Tuning an antibody against CyaY

The target is CyaY, an iron-sulfur cluster assembly protein from Photobacterium profundum. The site spans several of its strands and the adjoining loops, and the binder is an antibody Fv, a pair of heavy-chain and light-chain variable domains.

Target sequence: MMNDTEFHKLVDHALMIIEEGIDESGADIESETTGNVLTLEFENRSQIVINRQEPLHELWLASKSGGYHFKYNNGEWHCTRSGEEFFALVKRECSVHAGETVDWS

Starting antibody: VH: EVTLKESGPALVKPTQTLTLTCTFSGFSLATSKINAGWIRQPPGKALEWLANILFNDDKGYNPSLKNRLTISKDTSKNQVVLTMTNMDPVDTATYYCARELMWRFTVWGQGTMVTVSS VL: DIQMTQSPSSLSASVGDRVTITCLASEDLFGQLAWYQQKPGKAPKLLIYAADNLESGVPSRFSGSGSGTDYTLTISSLQPEDFATYYCQQTYIDVLTFGGGTKVEIK

Modelled complex:
Amino acid sequence: MMNDTEFHKLVDHALMIIEEGIDESGADIESETTGNVLTLEFENRSQIVINRQEPLHELWLASKSGGYHFKYNNGEWHCTRSGEEFFALVKRECSVHAGETVDWS
Amino acid sequence: EVTLKESGPALVKPTQTLTLTCTFSGFSLATSKINAGWIRQPPGKALEWLANILFNDDKGYNPSLKNRLTISKDTSKNQVVLTMTNMDPVDTATYYCARELMWRFTVWGQGTMVTVSS
Amino acid sequence: DIQMTQSPSSLSASVGDRVTITCLASEDLFGQLAWYQQKPGKAPKLLIYAADNLESGVPSRFSGSGSGTDYTLTISSLQPEDFATYYCQQTYIDVLTFGGGTKVEIK
């Protein structure tokens, strides 16, 4: 069973990957972390909000397309409702908000 | 086209167990990543969520009714089944099944009215 | 649990009126809110998801807005077929909750 310290380390790592990926992509996306919440703001002023839910050990994302909850299992974060992998979803939603392909390695 | 139809008894006596079946048409529960839920509505009152079952068989229940509800699916019959124990007259309502997508209900059955009385 | 409070509980309006219905959540939803229309004797119909996304086939006179805890459904020019009860639903947490409903009646 994952404890709270392990949960926060896994989330911190995932959010760091996103921030670095956005920088690598060259897209005009501003990122800001406030109180364990990562907010991505796009040129059109829309936002993606990524926060964490410690009691559930879940990573949560809110975009203009909807809300998404992720659980960590076998080295990956997967959406509880659809099974979609977290980083694939983040790239897709960033592309929707940006109105252009947003990708990184 | 995805369609849903509820079936079950129109009349149930207090303390009995209610079993409702939702039959899906236009797709296969066995091969599709489709989530489903049950919602009820007492006459003249608001909607109340009861339970959801996800494509991977994960389940969620309304906490106020959790001990009385069981949701399951029978993929061989393309059905989702809800059971509710210890029925009471206050449980008189129209019961809906619906296709759920990311916590919203995109396709609804017509509903089935269940009356609980002696 | 997230409590949803709709206002008004009912309203009377004439064809052509602009109608505004509000939904207040007990916690920030981050835009994760849906609106439904229900006509008497019928199942609800999804109108809007994620606060402002119009469901396919829904007339453009319907729109949603809001953020945080405050959300609004607007019908820009009420039509005869729009007399119904409207429900909001938060789509943010796994324990799904609906507002109490707003009945829109003909004046």

Numbering runs sequentially along each chain rather than following an antibody scheme. Every structure and binding effect here is a model's prediction, plausible but unmeasured.

At the start, the heavy chain surrounds target Arg81: Glu100 forms a salt bridge with it, Asn35 hydrogen-bonds to its backbone, and Leu54, Phe55, Met102 and Trp103 lie against it. The light chain covers target Val49, Trp60 and much of the stretch from Ala62 to His69. Each variant is built on and compared with the baseline, the best design so far.

What happens with heavy-chain Asn56Asp + Met102Gln and light-chain Ile93Thr? The variant is predicted to bind better and becomes the baseline. Heavy-chain Gln102 rests against target Tyr68 and Arg81 as methionine did, light-chain Thr93 keeps isoleucine's contact with target Trp60, and heavy-chain position 56 has no steady partner either way. More polar side chains may suit these spots, but the contacts neither explain the gain nor single out a swap.

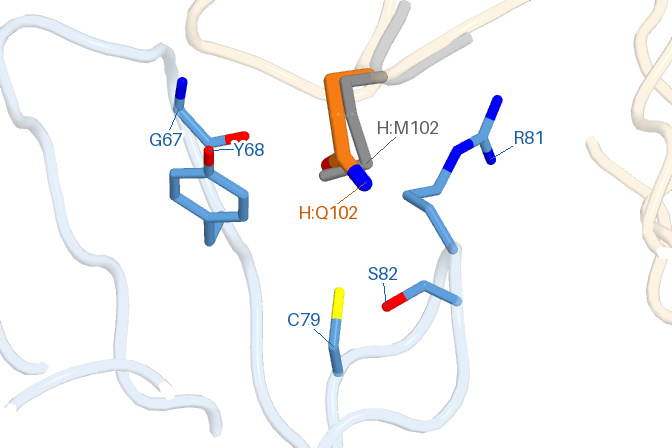
Heavy-chain Met102Gln, with the old side chain gray, the new one orange, and target residues including Tyr68 and Arg81 blue. Each close-up shows one of several predicted models, with close polar atoms joined by dashes; the description keeps to bonds found in a majority of the models.

How does heavy-chain Gly60Tyr fare? Predicted binding is far weaker, so the baseline stays. Glycine had no steady contact, while tyrosine hydrogen-bonds to target Thr80, and other contacts appear at target Lys64 and Ser65. However, heavy-chain Asn35, Phe55 and Gln102 lose their hold on target Arg81, which may outweigh those gains.

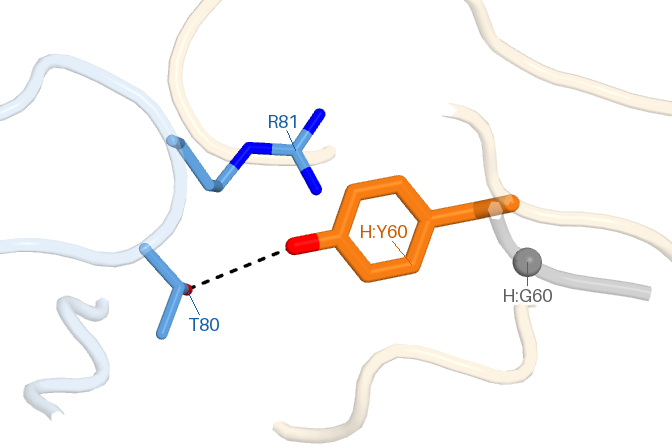
Heavy-chain Gly60Tyr beside target Thr80 and Arg81.

What about heavy-chain Asn52Lys + Gln102Ser? This pair is expected to reduce affinity sharply and is dropped. Asn52 grazed target Arg81, and Gln102 lay against target Tyr68 and Arg81. The variant cannot be placed reliably on the target, so its contacts are unknown. Lysine might repel the arginine, or serine might be too short to replace glutamine.

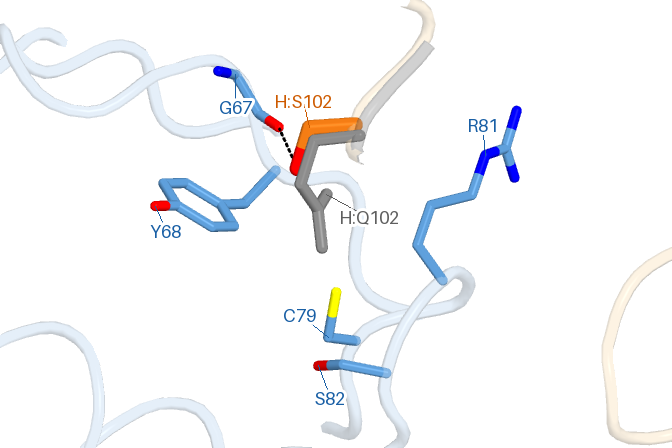
Heavy-chain Gln102Ser with target Tyr68, Arg81 and Ser82.

What comes of heavy-chain Gly60Tyr + Leu101Glu? Predicted binding is slightly stronger, and both swaps are kept. Where glycine had no steady partner, tyrosine brushes target Lys71, Thr80 and Arg81. Heavy-chain Asp58 gains a salt bridge to target Lys71, and light-chain Tyr92 a hydrogen bond to target Asn51. Because the tyrosine alone fared badly, Leu101Glu appears to make the difference, presumably indirectly, since neither leucine nor glutamate steadily touches the target.

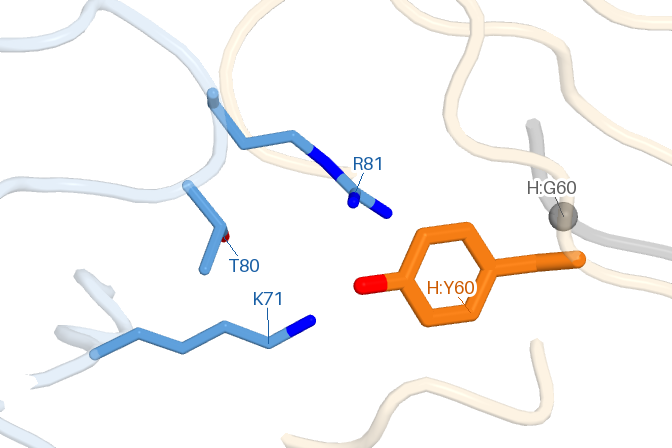
Heavy-chain Gly60Tyr with target Lys71, Thr80 and Arg81.

Where do heavy-chain Arg104Thr and light-chain Ala50Tyr + Tyr92Gln lead? The variant is predicted to bind far worse and is discarded, with no trustworthy model of its complex. In the baseline, heavy-chain Arg104 skims target Ser65, and light-chain Ala50 skims target Lys64 to Gly66. Light-chain Tyr92 leans on target Trp60 and hydrogen-bonds to target Asn51 and, through its backbone, His69. Losing that ring or crowding the loop could each be responsible.

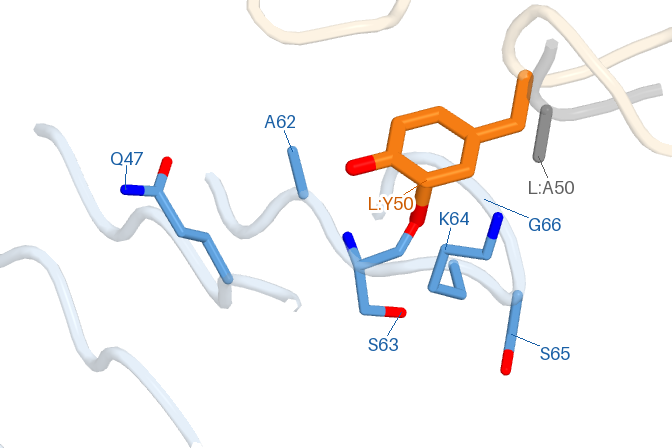
Light-chain Ala50Tyr near target Lys64, Ser65 and Gly66.

What do heavy-chain Gln102Trp and light-chain Phe30Tyr + Thr93Gln do? Together they are predicted to be very harmful, and none is kept. The original residues touched target Tyr68 and Arg81, Val49, and Trp60, respectively, while their replacements cannot be positioned with confidence. Every swap adds bulk, so crowding is a reasonable guess.

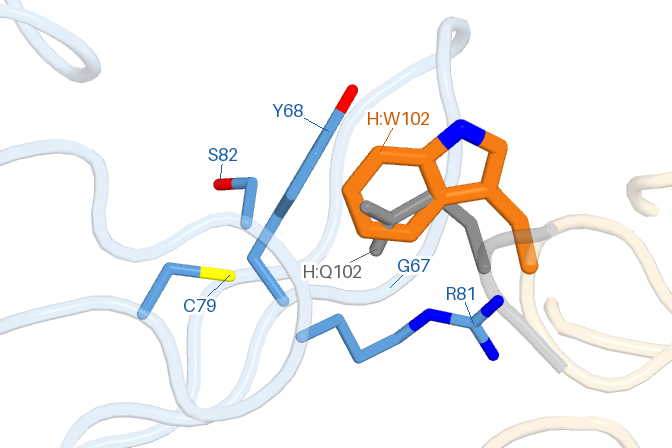
Heavy-chain Gln102Trp alongside target Tyr68, Cys79 and Arg81.

How about light-chain Gln32Ser + Thr93Asp? Predicted binding is much weaker, leaving the baseline unchanged, and no dependable arrangement emerges. Gln32 lay along target Ala62, Gly66 and Gly67 and hydrogen-bonded to the backbone of Ser63 and Gly67, a reach serine probably lacks. Aspartate may also be a poor neighbor for target Trp60, which Thr93 touched.

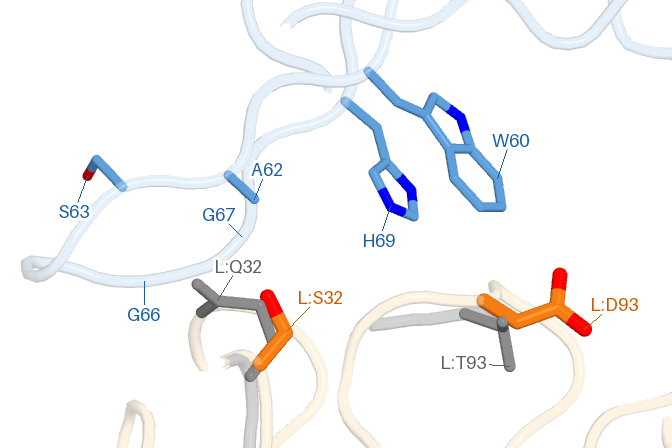
Light-chain Gln32Ser + Thr93Asp with target Trp60, Ser63 and Gly67.

What does light-chain Phe30Leu bring? It is expected to enhance affinity slightly and joins the baseline. Leucine retains phenylalanine's contact with target Val49 and also reaches Ala62, so a branched side chain may fit these small nonpolar residues better than a flat ring. Meanwhile, heavy-chain Trp103 gains contact with target Gly67 and Tyr68, and light-chain Gln32 hydrogen-bonds to the backbone of target Gly66.

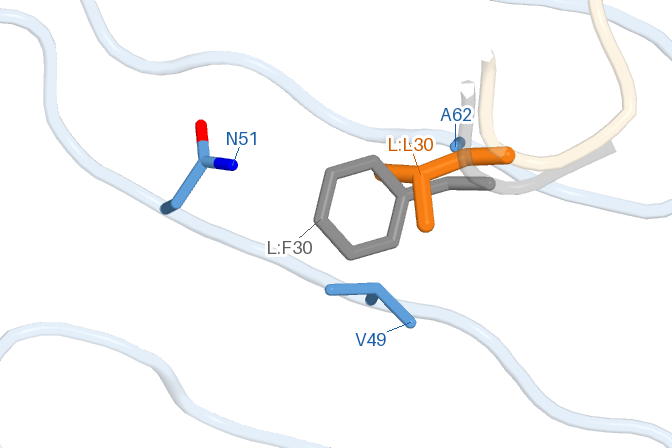
Light-chain Phe30Leu next to target Val49, Asn51 and Ala62.

And heavy-chain Trp103Phe? The swap is predicted to be helpful and is carried forward. Phenylalanine stays against target His69 and Arg81 but gives up tryptophan's contacts with Gly67 and Tyr68. Heavy-chain Tyr60 settles against target Arg81 as heavy-chain Gln102 leaves it, and light-chain Asp94 gains a hydrogen bond to target His69. The smaller ring may let its neighbors seat more comfortably.

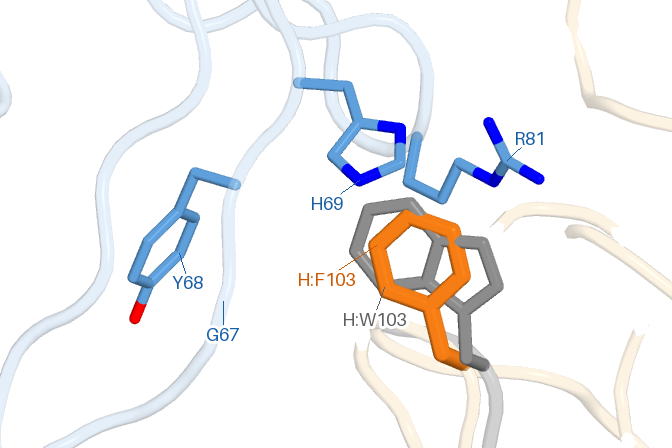
Heavy-chain Trp103Phe with target Gly67, Tyr68, His69 and Arg81.

What follows from light-chain Gln32Phe? This variant is predicted to bind far worse and is set aside. The ring covers the same target Ala62, Gly66 and Gly67, but cannot make glutamine's hydrogen bonds to the backbone, a likely cause. Light-chain Leu30 also loses target Val49 and Ala62, and heavy-chain Tyr60 loses target Arg81. A new hydrogen bond from light-chain Asn53 to target Lys64 apparently cannot compensate.

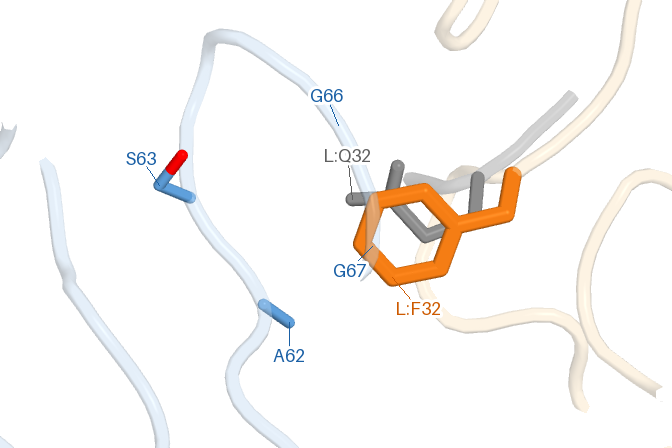
Light-chain Gln32Phe beside target Ala62, Ser63, Gly66 and Gly67.

How does light-chain Ala50Ser compare? Predicted binding is about the same, so alanine stays. Serine turns a glancing contact into hydrogen bonds with the backbone of target Ser65 and Gly66. Among other shifts, though, heavy-chain Glu100 loses its salt bridge to target Arg81, so gains and losses may cancel.

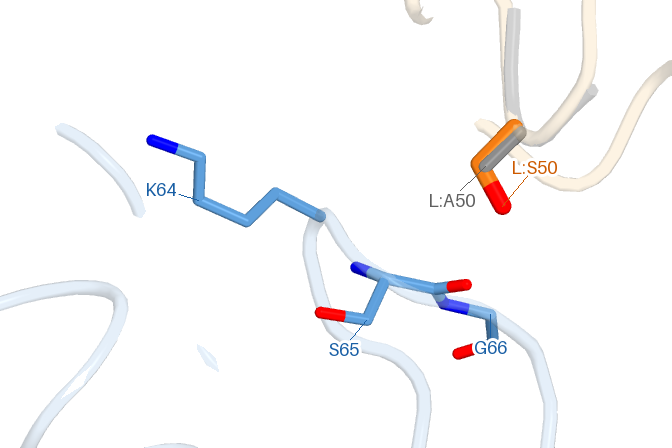
Light-chain Ala50Ser with target Lys64, Ser65 and Gly66.

What is the effect of heavy-chain Lys33Ser? It is predicted to be harmless but no real help, and is not adopted. Lysine only brushed target Ser82 and Gly83, and serine only brushes Arg81, which suggests that neither contributes much.

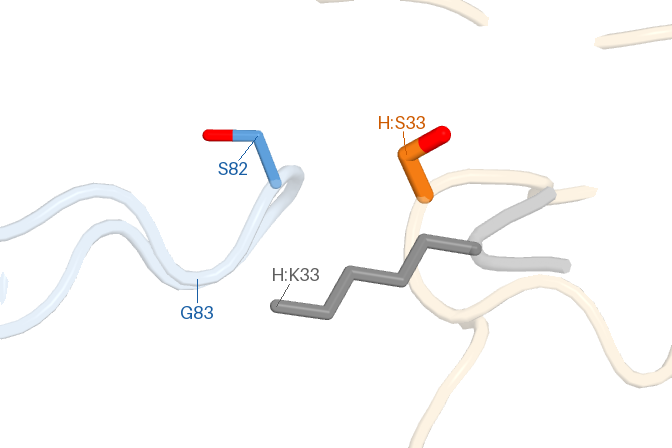
Heavy-chain Lys33Ser near target Ser82 and Gly83.

What happens with heavy-chain Phe103Met? Expected affinity hardly moves, and the baseline keeps phenylalanine. Methionine meets the same target His69 and Arg81, so a flexible nonpolar chain can apparently stand in for the ring. Heavy-chain Asn35 and Leu54 gain contact with target Arg81 and Thr80, respectively, while heavy-chain Tyr60 slips off the arginine.

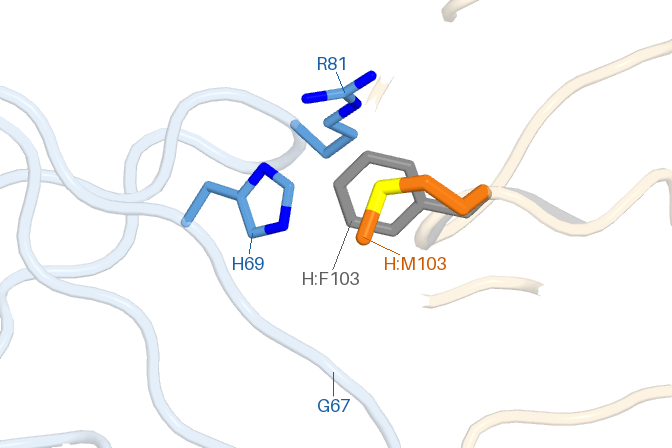
Heavy-chain Phe103Met with target Gly67, His69 and Arg81.

How do heavy-chain Gln102Tyr and light-chain Tyr49Leu + Tyr92Asn turn out? They are expected to reduce affinity and are not kept. Heavy-chain Tyr102 retains target Tyr68 and adds Arg81 and a hydrogen bond to Ser82, although heavy-chain Tyr60 loses the arginine. Light-chain framework position 49 skims target Ser65 either way. Light-chain Asn92 preserves the backbone hydrogen bond to target His69 but loses Trp60 and Asn51, a plausible cause that this combination cannot isolate.

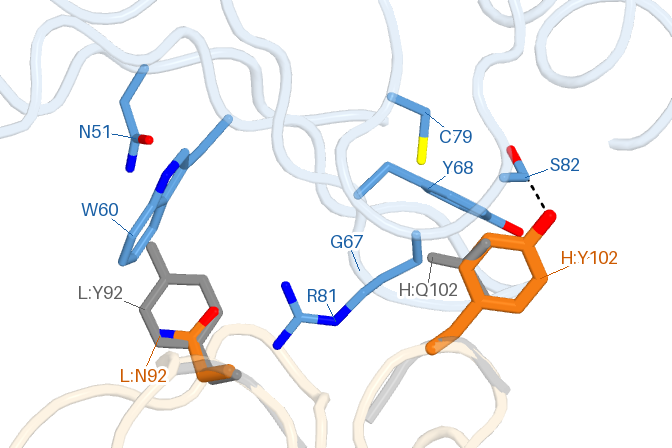
Heavy-chain Gln102Tyr and light-chain Tyr92Asn with target Asn51, Trp60, Tyr68, Arg81 and Ser82.

The best design overall carries heavy-chain Asn56Asp + Gly60Tyr + Leu101Glu + Met102Gln + Trp103Phe and light-chain Phe30Leu + Ile93Thr. It is predicted to bind far better than the starting antibody, with a confidently modelled interface.

Its sequence: VH: EVTLKESGPALVKPTQTLTLTCTFSGFSLATSKINAGWIRQPPGKALEWLANILFDDDKYYNPSLKNRLTISKDTSKNQVVLTMTNMDPVDTATYYCAREEQFRFTVWGQGTMVTVSS VL: DIQMTQSPSSLSASVGDRVTITCLASEDLLGQLAWYQQKPGKAPKLLIYAADNLESGVPSRFSGSGSGTDYTLTISSLQPEDFATYYCQQTYTDVLTFGGGTKVEIK

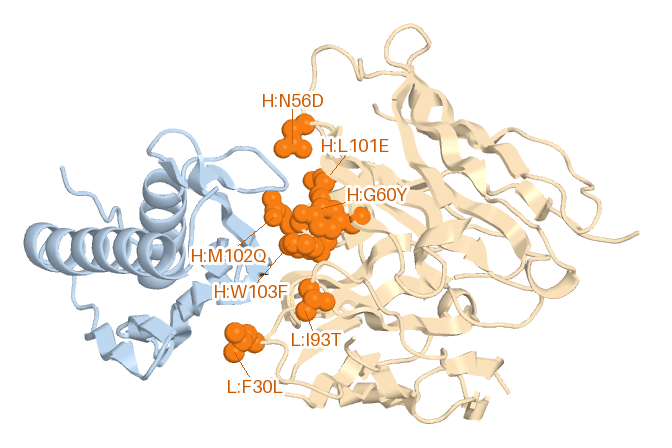
The whole final complex, with the target pale blue, the antibody pale orange and side chains that differ from the start as orange spheres.

What, then, does CyaY want from a binder? The predictions favor enclosing target Arg81, with heavy-chain Glu100 balancing its charge, Asn35 holding its backbone, and Leu54, Phe55, Tyr60 and Phe103 around it. Heavy-chain position 103 does best with phenylalanine or methionine rather than tryptophan, and heavy-chain Gln102 serves against target Tyr68. Heavy-chain Tyr60 is favored only in the company of Glu101, a pairing that comes with a salt bridge from heavy-chain Asp58 to target Lys71.

On the light chain, the predictions favor leucine at position 30 against target Val49 and Ala62, and glutamine at 32 to hydrogen-bond with the target backbone. Light-chain Tyr92 and Thr93 appear to suit target Trp60, though that evidence comes only from combined swaps. The predictions argue against trading the hydrogen bonds of light-chain Gln32 for a nonpolar ring, enlarging several interface residues together, and gaining new contacts at the cost of those around target Arg81.